# Replacements in a minibinder against a Flavobacterium META domain protein

A phenylalanine ends the target's chain, setting an aromatic ring just past a helix and near an exposed strand edge. The target was a META domain-containing protein from Flavobacterium, possibly a single domain of it, and the binder was an 88-residue miniprotein. Every structure here was modeled, and every verdict on binding is a prediction drawn from those models rather than a measurement.

Target sequence: MKFNFILLFLFMNFACFSQSAKEQRDPLYQNDYEAELMHENSSIVISKYKSSTVNEISLILKTEAKKCPDTKGIYLTLSDGEVLRFDNLEVNCSTSNMKNFFLNGNVILSEELYLRLSQTEIKEFSLGNHSVPVVYKEKEENLKGLFKISESF

Starting binder: MSKKYLLIRLRIQNNGDEKEYTIAIEKKGDRYRIIVAPPDGEPVYKEISREELKELLKEAGFPEDRAEKFLDNLEEYLGEDFELYELE

The two are predicted to dock like this:
Amino acid sequence: MKFNFILLFLFMNFACFSQSAKEQRDPLYQNDYEAELMHENSSIVISKYKSSTVNEISLILKTEAKKCPDTKGIYLTLSDGEVLRFDNLEVNCSTSNMKNFFLNGNVILSEELYLRLSQTEIKEFSLGNHSVPVVYKEKEENLKGLFKISESF
Amino acid sequence: MSKKYLLIRLRIQNNGDEKEYTIAIEKKGDRYRIIVAPPDGEPVYKEISREELKELLKEAGFPEDRAEKFLDNLEEYLGEDFELYELE
Repeated sequence: MKFNFILLFLFMNFACFSQSAKEQRDPLYQNDYEAELMHENSSIVISKYKSSTVNEISLILKTEAKKCPDTKGIYLTLSDGEVLRFDNLEVNCSTSNMKNFFLNGNVILSEELYLRLSQTEIKEFSLGNHSVPVVYKEKEENLKGLFKISESF
Repeated sequence: MSKKYLLIRLRIQNNGDEKEYTIAIEKKGDRYRIIVAPPDGEPVYKEISREELKELLKEAGFPEDRAEKFLDNLEEYLGEDFELYELE
């Protein structure tokens, strides 16, 4: 095992160690904590689910659109130009109250993916064939900010 | 002008009793302007201090042992001012 992998594993374990005593001892206690940054008709969400046996982190991508996407898949264009591809993930699509559709994509974050995303920004996300530019005029590091907020969840 | 919201959602389930709080947060200097939407009731608008926001989050179910770090991280992201709506 390379030294860097051991340190990364220990790092992630220390983050999980911050669970409250109730979260550790009560098998019926479970919590969702979400930080959502919403801009116009779209948003990016960091969600943590915690129970006595589970500690799971998700990236949730939301937008309104004129129609449901024709294809599945979630795609993230990062600030460095890399595109992360999740071809097989379904896109949830439901009717809004105002003749638009709500599109919702959910990416469960592995330790590796969590680290990768915590060090970058998303320029654009796609829910199937529907692409959404991410516009953050005053805070160019909005994804990093959401990750920082979520560290203490 | 574009609308921008930072929302914190806390969903606590204890023995089948689930509660969800949504807290919209805006900051002006050392004061927070918040809208709290409890699971059963009308949204409440408040202007409060950091310490008052900490107590509100704890009452809503946020883990007490992590509250200070959360607020430190929140303030780092929000900066001195964070407005939900900008005027030209």

The binder's first strand paired backbone to backbone with the target's Q30 to E40. Its second helix and the preceding loop lay against the target's N142 to F153. Each mutant was compared with the parent sequence, meaning the best design up to that point.

## Y77F

Y77F came out behind in the prediction. Y77, in the binder's second helix, had rested on the target's G145 and I149 and hydrogen-bonded to its N142. Phenylalanine kept the nonpolar contacts and reached the target's L37, but had no hydroxyl for N142. The pose also shifted and several strand contacts loosened, so the missing bond may be only part of the cause.

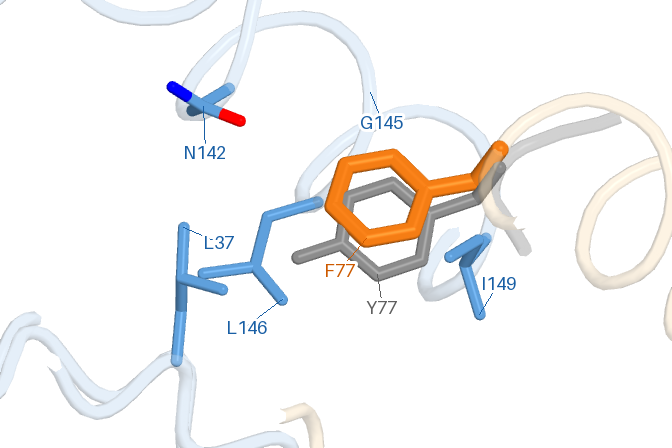
Y77F near the target's L37, N142, G145 and I149, with the old binder laid onto the new pose (old side chain gray, new orange, target residues blue). Each close-up shows one of several predicted models, with close polar atoms joined by dashes; the discussion ignores those that don't recur across predictions.

## L6K

With L6K, the mutant came out far behind in the prediction. L6, on the binder's first strand, had leaned against the target's I149. The mutant could not be placed reliably, plausibly because lysine brought a charge into a hydrophobic contact.

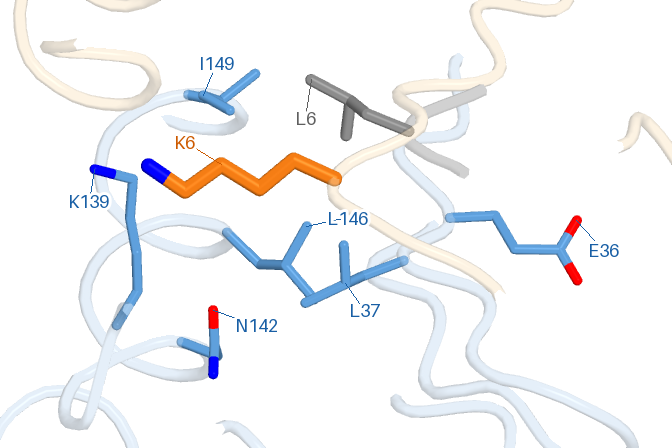
L6K laid onto the earlier pose, near the target's L37, L146 and I149.

## K3H+N73Y

K3H+N73Y fell far behind in the prediction. The binder's K3 had shared a backbone hydrogen bond with the target's E40, while its N73 touched the target's K148 and hydrogen-bonded to that backbone. No trustworthy pose emerged. A bulky tyrosine may not fit where asparagine did, but neither replacement was tested alone.

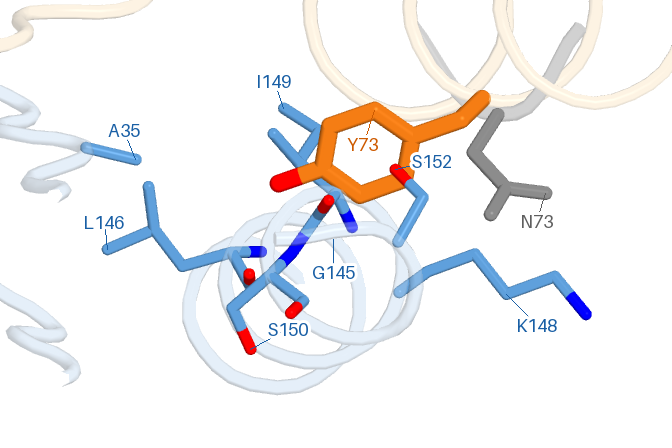
N73Y laid onto the earlier pose, near the target's K148, I149 and S152.

## R66L

The prediction put R66L far behind. From a binder loop, R66 had formed a salt bridge with the target's E23 and hydrogen bonds to the backbone of its S152 and F153. Leucine can make neither kind of bond, which probably explains why the model found no dependable placement.

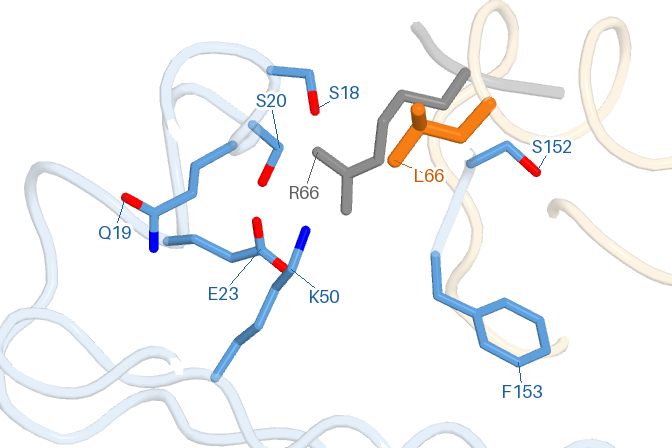
R66L laid onto the earlier pose, near the target's E23, K50, S152 and F153.

## L10K+F70Y

L10K+F70Y also came out far behind in the prediction. The binder's L10 had lain against the target's Y33, and its helical F70 against the target's I149 and F153. Both replacements added polarity to nonpolar contacts, and either could have caused the uncertain docking.

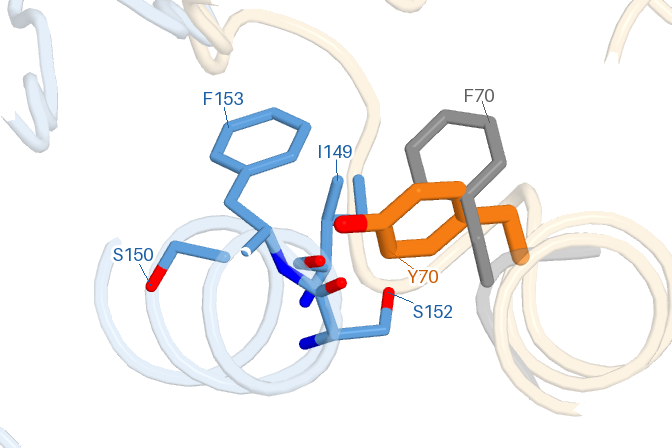
F70Y laid onto the earlier pose, near the target's I149, S152 and F153.

## N73K+L74V

For N73K+L74V, the prediction was far behind the parent sequence, with no credible pose. Lysine at binder position 73 would face the target's like-charged K148. Valine is shorter than L74, which had touched the target's I149, and less suited to a helix. The two effects could not be separated.

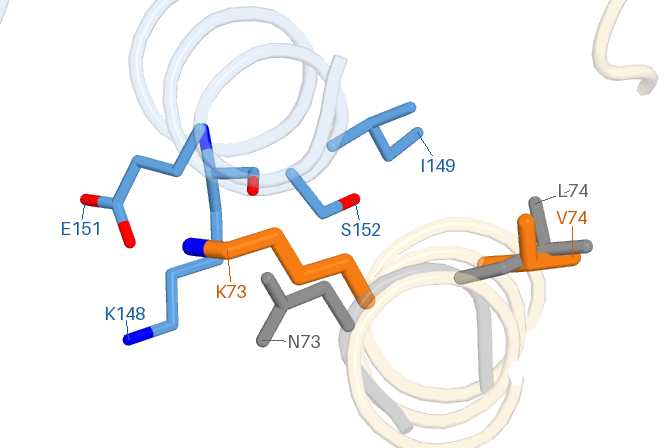
N73K+L74V laid onto the earlier pose, near the target's K148, I149 and S152.

## S2E

S2E came out behind in the prediction. Near the binder's N-terminus, S2 had hydrogen-bonded to the target's E40. Glutamate gained a hydrogen bond to the target's H39 and a salt bridge with its K137, but sat close to the negative E40. That repulsion, with contacts lost at the binder's I12 and Q13, may have outweighed the gains.

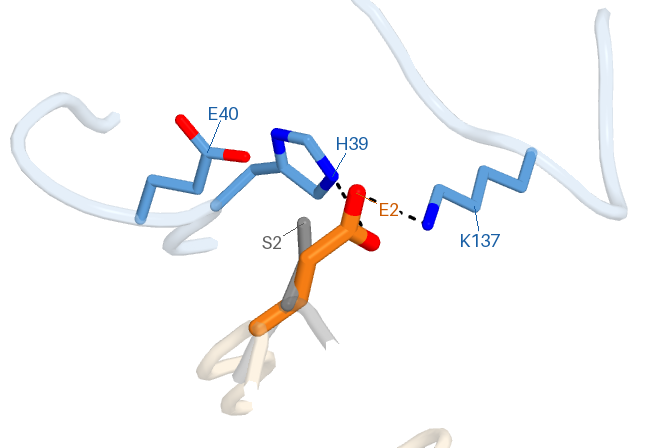
S2E beside the target's H39, E40 and K137.

## R9M+Y77A

R9M+Y77A landed far behind in the prediction and gave no reliable complex. Methionine removed the charge that had paired the binder's R9 with the target's E36. Alanine removed the ring that had covered the target's G145 and I149. Either loss could have been responsible.

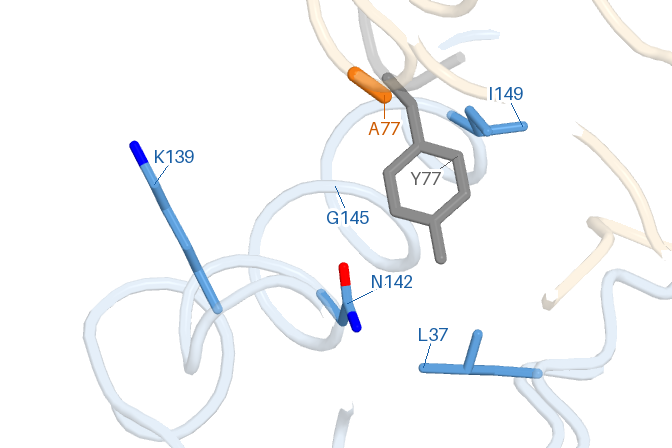
Y77A near the target's L37, N142, G145 and I149.

## Y45F

Y45F came out ahead in the prediction and became the parent sequence. On the binder's fourth strand, neither ring made lasting contact with the target. The pose shifted: the binder's S2 bonded to the target's H39, R9 settled against the target's E34, and R66 lost its salt bridge to the target's E23. Any benefit was presumably indirect, and the contacts do not reveal its source.

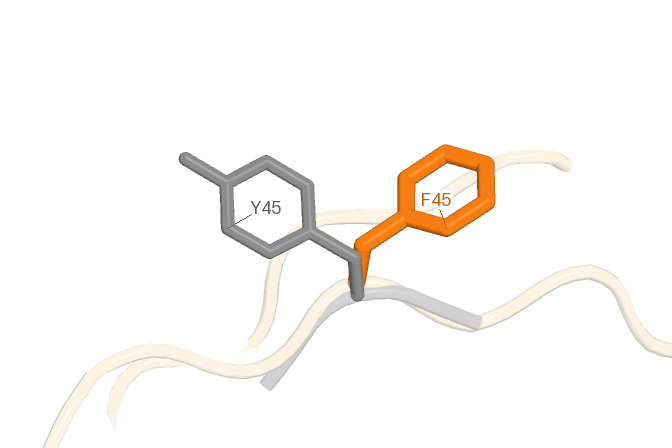
Y45F with the old binder laid onto the new pose, and no target residue close enough to draw.

## A24I+L71V

A24I+L71V came out far behind in the prediction, without a convincing pose. Neither A24, on the binder's second strand, nor L71, in its second helix, had steadily touched the target. Interface contacts therefore offer no explanation, though the changes in size may have disturbed the binder's own packing.

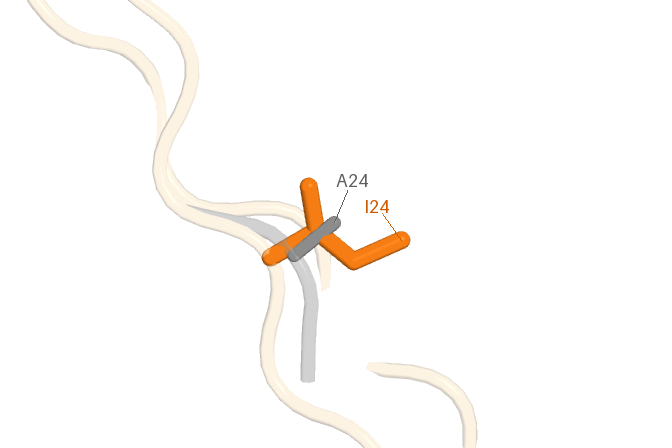
A24I, with no target residue close enough to draw.

## L74I

The prediction left L74I far behind. Isoleucine still touched the target's I149, but the pose moved, and the binder's S2, L6 and L7 lost contacts along the paired strand. Branching next to the backbone, which valine shares, may fit poorly at this helical position.

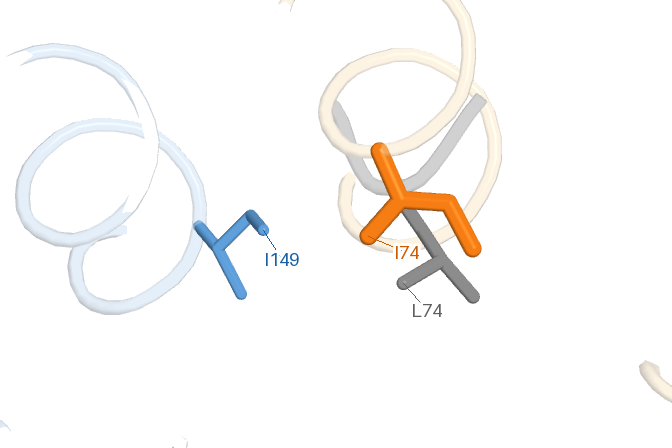
L74I beside the target's I149, with the old binder laid onto the new pose.

## L7K+Y77D

L7K+Y77D came out far behind in the prediction and could not be docked with confidence. The binder's L7 had paired with and rested on the target's E36, which lysine might have suited. Aspartate replaced the ring over the target's G145 and I149 with a short, charged group. That seems the likelier problem, although this mutant did not isolate it.

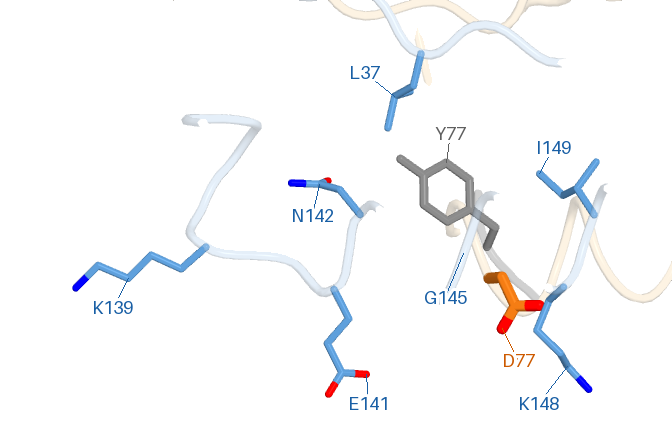
Y77D near the target's L37, N142, G145 and I149.

## S2A+I12Q

In the prediction, S2A+I12Q came out ahead, and both replacements joined Y45F in the parent sequence. Alanine gave up serine's hydrogen bond to the target's H39 and only grazed its E40. On the binder's first strand, I12 had lain against the target's N31 and Y33, whereas glutamine hydrogen-bonded to Y33. The pose shifted, and the binder's I8 reached the target's F153. A polar side chain may suit position 12, but the credit belongs to the pair.

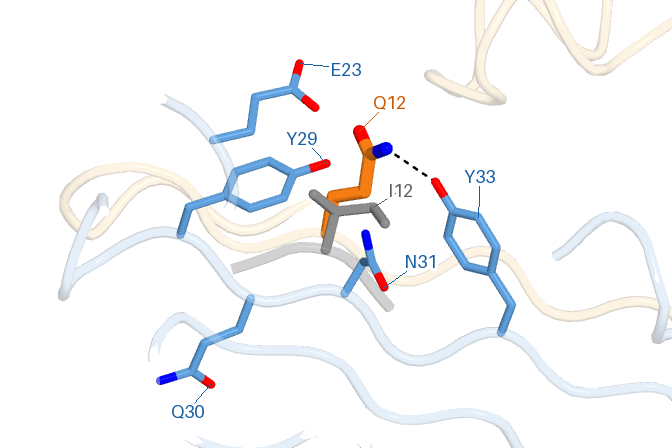
I12Q near the target's Y29, N31 and Y33.

## K4P

K4P came out behind in the prediction. The binder's K4 had touched the target's L37 and formed a salt bridge with its E140. Proline contacted the target's L37, H39, Y136 and K137, but the salt bridge vanished, as did the backbone bond between binder K3 and target E40. Its rigid ring probably distorted the start of the strand.

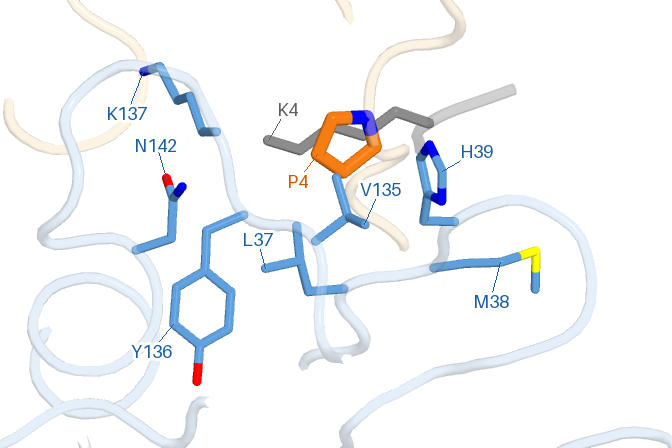
K4P near the target's L37, H39, Y136 and K137.

## F62I

With F62I, the mutant dropped far behind in the prediction. In the binder's loop, F62 had spanned the target's Y33 and F153, while isoleucine reached only F153. The pose shifted and the binder's Q12 lost its bond to Y33, suggesting that the larger ring helped hold both target aromatics.

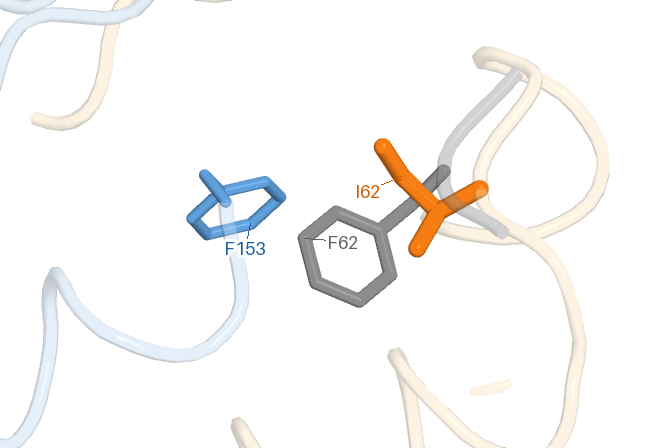
F62I beside the target's F153, with the old binder laid onto the new pose.

## Y77R

Y77R came out far behind in the prediction, its placement unresolved. In this parent sequence, the binder's Y77 covered the target's G145 and I149 but no longer bonded to its N142. Glycine leaves a flat patch on a helix, which a ring probably covers better than a flexible, charged arginine.

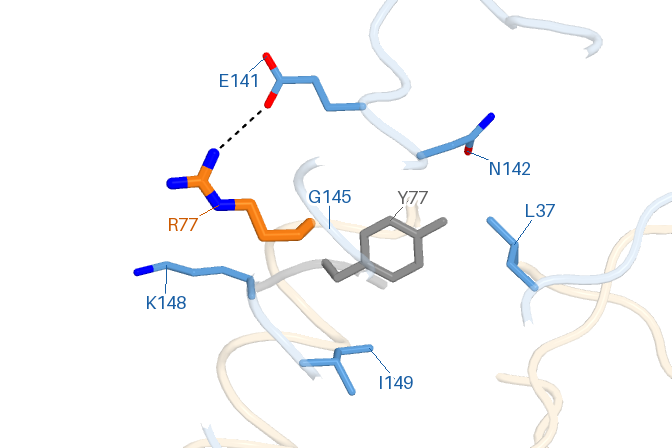
Y77R near the target's N142, G145, K148 and I149.

## K4P+L7I

The prediction placed K4P+L7I far behind. Isoleucine at binder position 7 kept the pairing with the target's E36 and also touched its M38. Proline again lost the salt bridge to the target's E140, and the binder's K3 and R66 lost their bonds to the target's E40 and S152. The deficit exceeded that of K4P alone, so L7I appeared to add a cost, at least alongside proline.

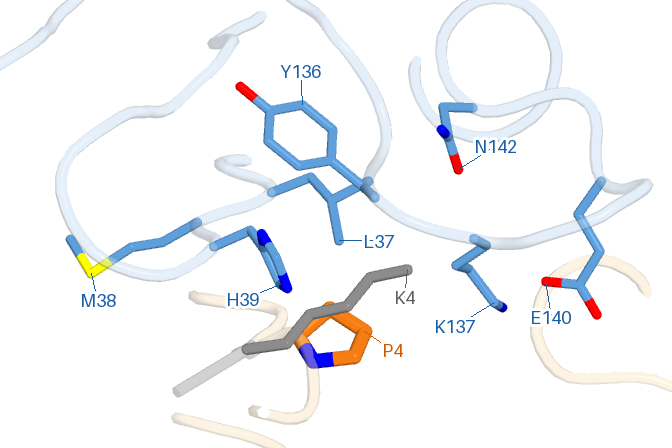
K4P near the target's L37, H39, K137 and E140.

## The best design and what the target favors

The best design carried S2A+I12Q+Y45F. It came out ahead of the starting binder in the prediction, with a confidently modeled interface.

Final binder: MAKKYLLIRLRQQNNGDEKEYTIAIEKKGDRYRIIVAPPDGEPVFKEISREELKELLKEAGFPEDRAEKFLDNLEEYLGEDFELYELE

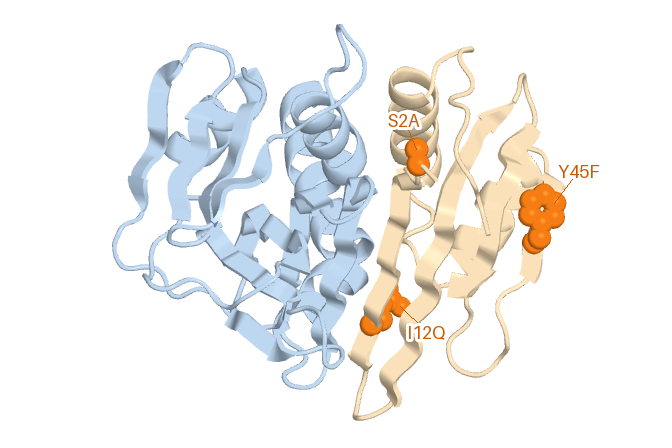
The final complex, with the target pale blue, the binder pale orange and the side chains that differ from the start as orange spheres.

The predictions favored an unbroken binder strand paired with the target's Q30 to E40. Along it, the binder's K4, R9 and R11 offered positive charges to the target's E140, E34 and E36, and D32, respectively. Glutamine at binder position 12 and alanine at position 2 were favored as a pair, and phenylalanine at position 45 helped from outside the interface.

Beside the strand, the models favored a hydrophobic cluster: the binder's L6, F70, L74 and Y77 around the target's I149, and its F62 across the target's Y33 and F153. Tyrosine outperformed every alternative tried at binder position 77. Arginine was preferred to leucine at position 66, where it bonded to the backbone of the target's S152.

The predictions argued against charges in that cluster, glutamate at binder position 2, proline at 4, a smaller side chain at 62 and a beta-branched one at 74. Even conservative replacements in the cluster were predicted to weaken binding.